Engineer: The target is a family 2 glycosyl transferase from Taibaiella chishuiensis: MESVTCIMPTTASRRRFMPSAVLYFLRQDYPGAELLLLDDSPAPMPELWPETAPIQYRYGLGPFSSLGAKRNYACAQATGDIIIHLDDDDWYAPGWISRQVQVLQEQEADICGLNELCFYKPEQQLAWRYKYGYNHKPWVAGATMAYRKKVWERHPFPDKHIGEDNHFIWSAGSKIVAHDYTNGFVSLLHDHNTSPKYTFDPQWGPIPLSQIQDMLGADFLRYA

The starting design is a 63-residue minibinder: MSKEEEFLKLLRDIVLNKAGKKSKKVSKAGGKDYKKHAKQYKEILKEYAIVKKLWNEYKKEVQ

The two are predicted to dock like this:
């Protein structure tokens, strides 16, 4: 069984997401996964998890020159065979880590994730399904990325705030697999997102709120 | 699904629901209230760890 390190960058302005982020990690069904929680804030938050939880919390990190530099720091600290991105503000189903590992193993992929994924904006109760529209260049969304650590070791992230994940994906010369577990992930839109989202673009299709409610189940109430 | 599996799933769901309710209070809290709710949330997650361990042990025994 291959070891997994999940990496989760966070900062003080996003601390309201942390109770959910911790629970979504702790409820994962993949045994032996660990979380590397990287907090840019100068002062720590109170820990929300038991001392026995497989969570390594590091705070007072930074400033980093970019998000790419922060990801490289995280990957260098990761001890797992497989690195999985878990963003602090997103929703992940209990089977997410297991499915990511399964795809990497069964398809002998270097990198996997989603190229079709749902977005939800709780403040406005609006939702979209984003579909990557380019067939000539494989792609997966950065928040959904899982990869073998050796892929990162050969081709680290570039020192960029925006687009660092796309550069990583396309410059690695890697086998990239977009899988179909789209019900396992929802990206949350709010005022503290790292990059802007242009929901009026053609890749964004509005969807009924009921689809998000069905995906999240009881978790939907966390965002009400 | 066996009756034992249904019972363990129910216990897990009860603790997860308790965690969900408390997590909203942590997310909305500031100052002293944040520390209080965070401590209570940590205790609920200790309960969850116990239930998860029981679930994992059951699954091993029935395989």
């Amino acid at each position: 069984m291959e070891s997994v390190t999940c990496i989760m960058p966070t900062t003080a302005s996003r601390r309201r997401f942390m109770p959910s982020a911790v629970l979504y990690f702790l409820r994962q069904d993949y045994p032996g996964a660990e979380l590397l929680l990287l907090d840019d804030s100068p002062a720590p938050m109170p820990e929300l998890w038991p001392e026995t939880a497989p969570i390594q919390y590091r705070y007072g990190l930074g400033p980093f020159s970019s998000l790419g530099a922060k990801r490289n720091y995280a990957c260098a600290q990761a001890t797992g065979d497989i690195i999985i991105h878990l963003d602090d503000d997103d929703w992940y189903a209990p089977g997410w880590i297991s499915r990511q590992v399964q795809v990497l193993q069964e398809q002998e992929a270097d990198i996997c994730g989603l190229n079709e994924l749902c977005f939800y904006k709780p403040e406005q109760q609006l939702a979209w399904r984003y579909k990557y529209g380019y067939n000539h260049k494989p792609w997966v969304a950065g928040a959904t990325m899982a990869y073998r650590k050796k892929v990162w070791e050969r081709h680290p992230f570039p020192d960029k705030h925006i687009g660092e994940d796309n550069h990583f994906i396309w410059s690695a010369g890697s086998k990239i697999v977009a899988h179909d577990y789209t019900n396992g992930f929802v990206s949350l839109l709010h005022d503290h997102n790292t990059s802007p989202k242009y929901t009026f673009d053609p890749q964004w299709g509005p969807i009924p709120l009921s689809q998000i409610q069905d995906m999240l189940g009881a978790d939907f109430l966390r965002y009400a | 699904m066996s009756k034992e599996e249904e019972f363990l799933k129910l216990l897990r769901d009860i603790v997860l629901n308790k965690a969900g309710k408390k997590s909203k209070k942590v997310s909305k809290a500031g100052g002293k209230d944040y520390k209080k709710h965070a401590k209570q949330y940590k205790e609920i997650l200790k309960e969850y760890a116990i239930v998860k361990k029981l679930w994992n042990e059951y699954k091993k025994e029935v395989q």

Where does it sit?

Analyst: Its two helices cover a largely nonpolar patch formed by the target's helical P19, L23 and L26 and the loop from P46 to P50, with R16, R27 and R222 around it. All structures and binding effects here are computed predictions, not laboratory measurements.

Engineer: What does K35E in the binder's second helix do?

Analyst: The modelled interaction gets stronger, making this the current lead. Lysine and glutamate both only graze the target's P46, so the contacts don't explain the gain.

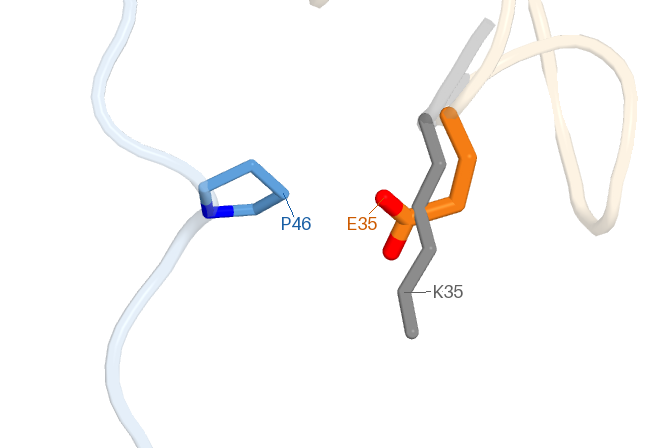
K35E beside the target's P46, with the old side chain gray, the new one orange and target residues blue. Throughout, dashed lines are the polar contacts of just the one model drawn; the text goes by what most predictions agree on, which may be fewer bonds.

Engineer: And L16W, in the first helix?

Analyst: It weakens the modelled interaction and is dropped. Tryptophan keeps leucine's packing on the target's L23, reaches R27 and hydrogen-bonds to D219. Despite those additions, the bulky ring may fit less comfortably.

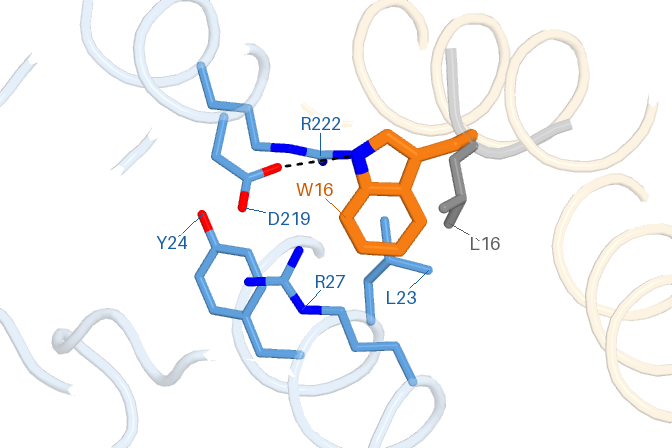
L16W with the target's L23, Y24, R27, D219 and R222.

Engineer: How about S23T with K42E?

Analyst: The modelled interaction is weaker, so neither stays. The binder adopts a different pose, with its residue 23 trading a hydrogen bond to the target's R222 for packing on L126, W128 and P206. Binder K42 lay against the target's L48 and W49 and formed a salt bridge with E51; glutamate holds none of these. Repulsion from E51 is plausible, but either change could be responsible.

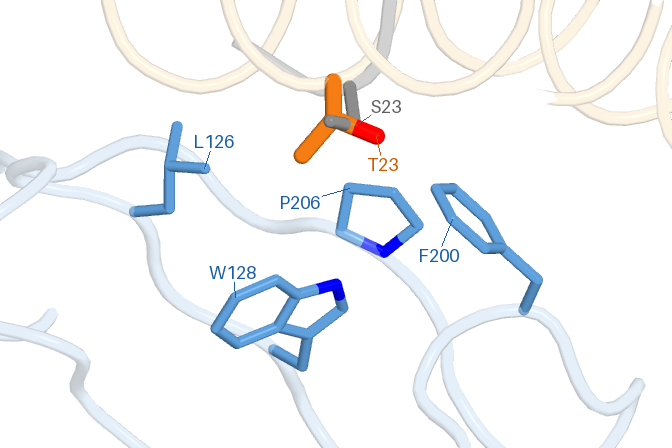
S23T near the target's L126, W128, F200 and P206, with the old binder laid onto the new pose.

Engineer: What happens with Y34M, in the second helix?

Analyst: This variant's modelled interaction is much weaker. Tyrosine packs on the target's P46, while methionine finds no steady contact. The pose shifts, costing binder S23 its bond to target R222 and binder K42 its packing on target L48. A flat ring probably suits the proline better than a flexible chain.

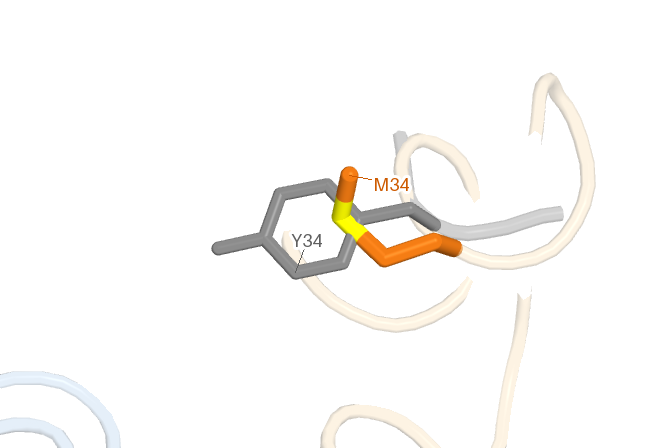
Y34M, with the old binder laid onto the new pose and no target residue close enough to draw.

Engineer: What about K9E together with K52R?

Analyst: They strengthen the modelled interaction and join K35E in the current lead. Binder position 9 has no steady target contact either way. Arginine at 52 hydrogen-bonds to the backbone of the target's L26 and Q28, as lysine did. Its guanidinium group may engage those carbonyls better, but neither change can be credited alone.

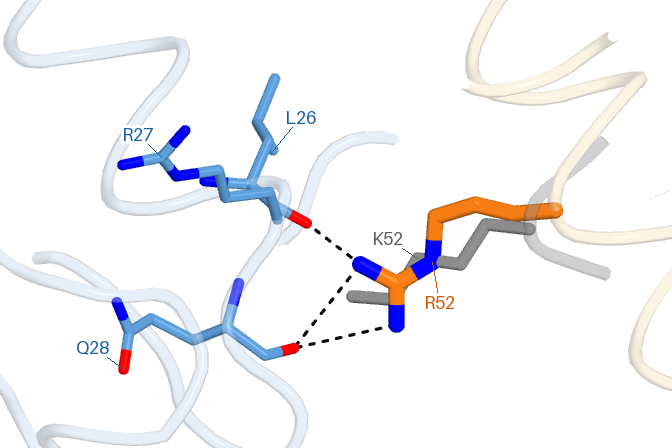
K52R with the target's L26, R27 and Q28.

Engineer: And R12D with R52M?

Analyst: The modelled interaction gets far weaker, and the lead stands. Binder residue 12 stays clear of the target in both forms. Methionine at 52 has no side-chain donor and loses the bonds to the target's L26 and Q28. That is the likelier cause, though R12D may contribute.

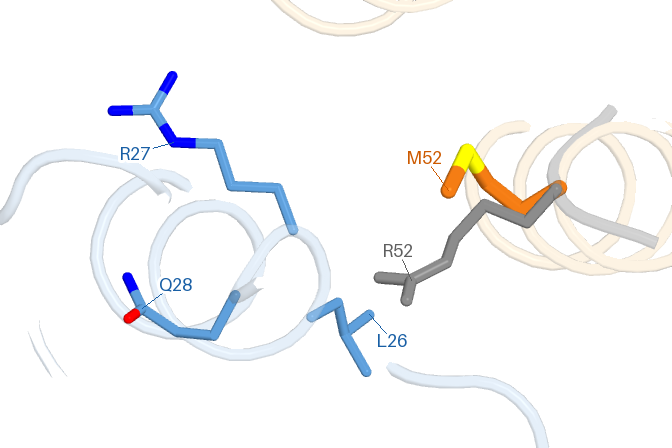
R52M with the target's L26, R27 and Q28.

Engineer: What does K24R do in the first helix?

Analyst: The modelled interaction is about unchanged, so lysine stays. In the current lead it rests against the target's R222 and bonds to the A224 backbone. Arginine keeps both, adding a backbone bond to L221 and packing on A224. Either long, positive side chain seems adequate.

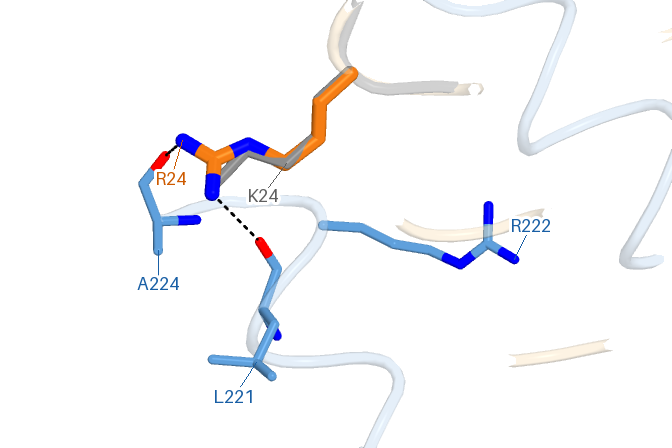
K24R with the target's L221, R222 and A224.

Engineer: How does L45G with R52S fare?

Analyst: The pair greatly weakens the modelled interaction and is discarded. No reliable pose emerges, so the new contacts are unknown. Glycine removes the leucine that covered the target's P50 and may loosen the helix, while serine is probably too short to reach the target's L26 and Q28 backbone. Either could matter.

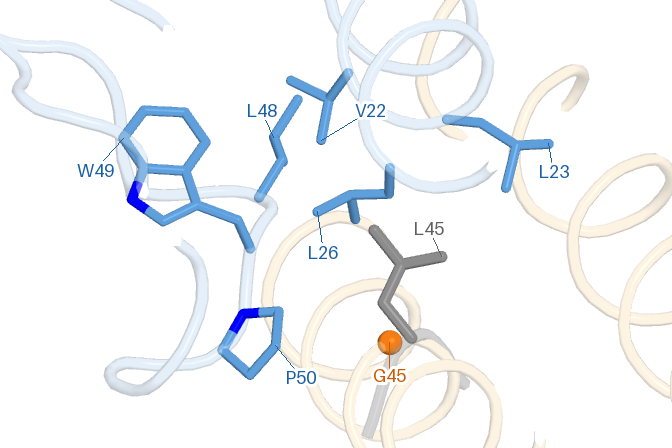
L45G with the target's V22, L23, L26, L48, W49 and P50.

Engineer: What about E6K and Y41F?

Analyst: A stronger modelled interaction results, and both enter the current lead. Neither residue at binder position 6 has a steady target contact. Phenylalanine at 41 gives up tyrosine's hydrogen bond to the target's P19 backbone but still packs on P19 and L48, suggesting the ring matters more than the hydroxyl.

Nearby, binder A19 gains packing on target L23 as binder L16 loses it, and binder L45 takes over from Y48 on target L26. The gain can't be assigned to one change.

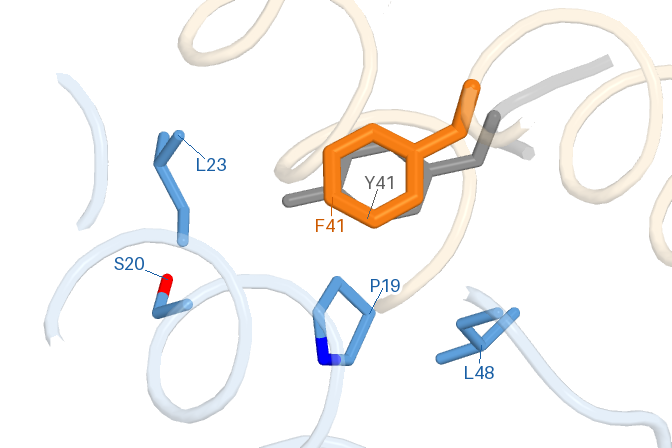
Y41F with the target's P19, S20, L23 and L48.

Engineer: And R52E alone?

Analyst: The modelled interaction weakens, so arginine remains. Glutamate cannot donate hydrogen bonds to the target's L26 and Q28 carbonyls, and it makes no steady contact. Binder Y48 regains packing on target L26, apparently without compensating. This single change supports the value of a donor at 52.

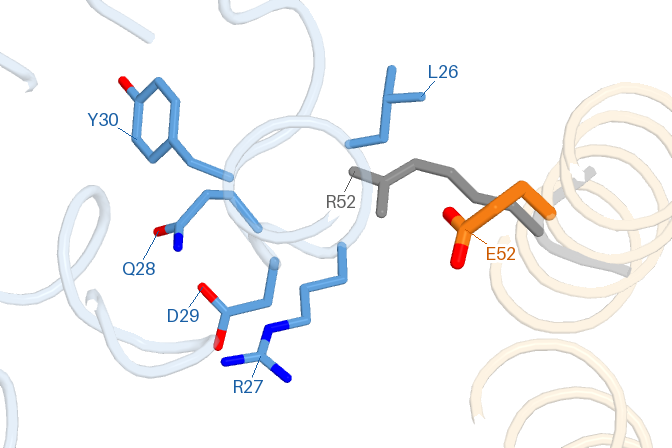
R52E with the target's L26, R27, Q28, D29 and Y30.

Engineer: What do F7L and K18R do in the first helix?

Analyst: They leave the modelled interaction much the same and aren't kept. Neither binder position touches the target steadily, before or after. Binder S27 loses its packing on target R16, at little apparent cost.

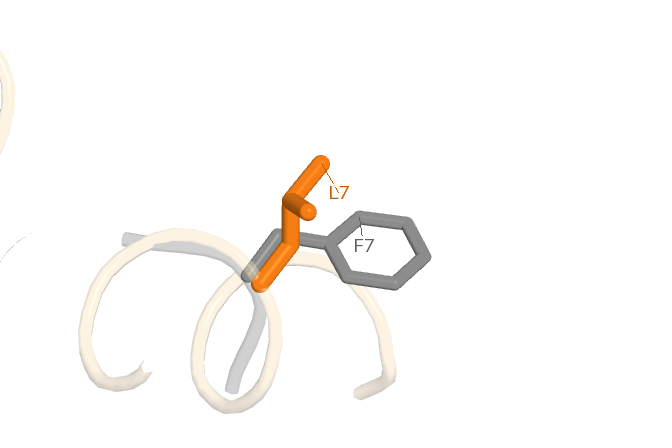
F7L, with no target residue close enough to draw.

Engineer: How about A38L with F41Y?

Analyst: The modelled interaction becomes much weaker, and both are set aside. The binder's placement is too uncertain to read contacts from. Its A38 only brushed the target's L48, while its F41 packed on P19 and L48. Earlier leads accommodate tyrosine at 41, so crowding by the larger leucine is my suspicion, though it isn't isolated.

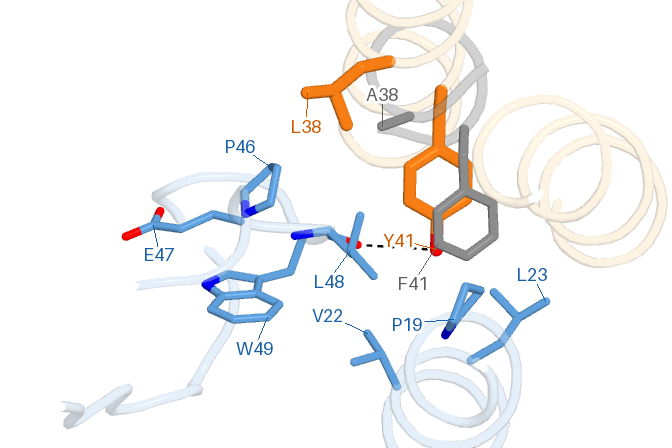
F41Y and A38L with the target's P19, V22, L23 and P46 to W49.

Engineer: What happens with Y34G?

Analyst: Again the modelled interaction is far weaker, so tyrosine stays. Glycine has no side chain to lay on the target's P46, and that contact disappears. Since methionine also loses it, the ring itself appears important, beyond any loosening of the helix by glycine.

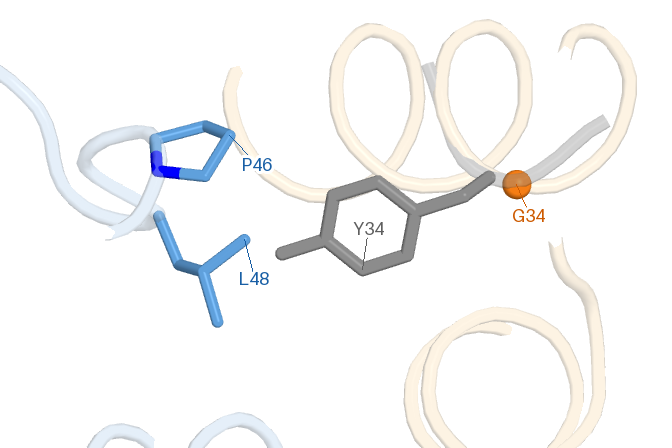
Y34G with the target's P46 and L48.

Engineer: And K28P with R52K?

Analyst: Together they weaken the modelled interaction sharply, leaving the lead as it is. There is no dependable pose. Binder K28 only skimmed the target's A224, but proline could distort the first helix. Lysine at 52 makes the same backbone bonds as arginine in earlier designs, so proline is the likelier problem.

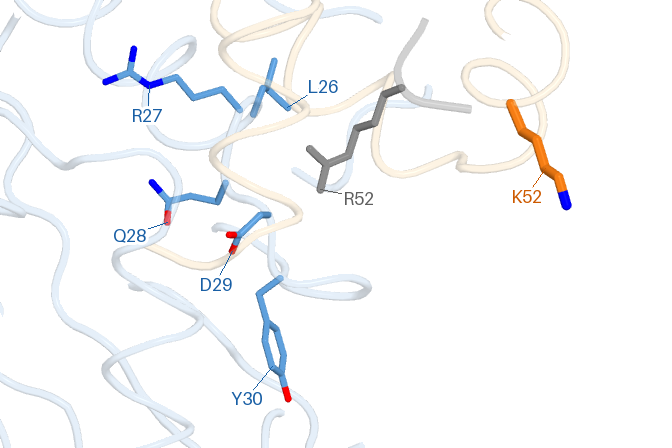
R52K with the target's L26 to Y30, the variant laid onto the earlier design's pose.

Engineer: What does S23L do?

Analyst: It makes the modelled interaction much weaker and is rejected. In the current lead, serine packs on the target's P19; leucine also touches S20, L23 and R222. A larger residue may wedge the surfaces apart, which would fit the threonine variant too, although that carried another change.

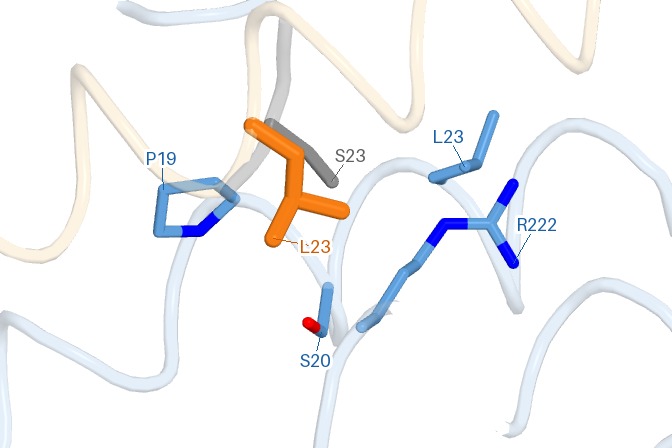
S23L with the target's P19, S20, L23 and R222.

Engineer: Which design comes out best overall?

Analyst: The one carrying E6K, K9E, K35E, Y41F and K52R. Its modelled interaction is far stronger than the starting design's, and its interface is predicted with confidence: MSKEEKFLELLRDIVLNKAGKKSKKVSKAGGKDYEKHAKQFKEILKEYAIVRKLWNEYKKEVQ

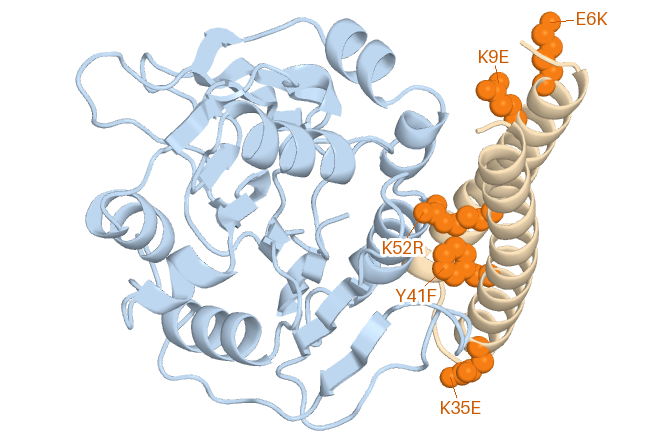
The final complex, with the target pale blue, the binder pale orange and side chains that differ from the start as orange spheres.

Engineer: So what does this target want from a binder?

Analyst: The predictions favor nonpolar packing bordered by hydrogen bonds to the target's backbone. On the binder's second helix, that means aromatic rings at 34, against target P46, and at 41, against target P19 and L48. Leucine at 45 covers target L26 and P50, lysine at 42 lies along target L48 and W49, and a long, positive donor at 52, arginine in the best design, reaches the target's L26 and Q28 backbone.

On the first helix, they favor a small residue at 23, leucine over tryptophan at 16, and lysine or arginine at 24, facing the target's C-terminal end.

They argue against removing the ring at 34, removing the donor at 52, or adding bulk at 16 or 23. Paired changes also suggest avoiding a larger residue at 38, glutamate at 42, glycine at 45 and proline at 28. Extra contacts alone do not ensure stronger predicted binding.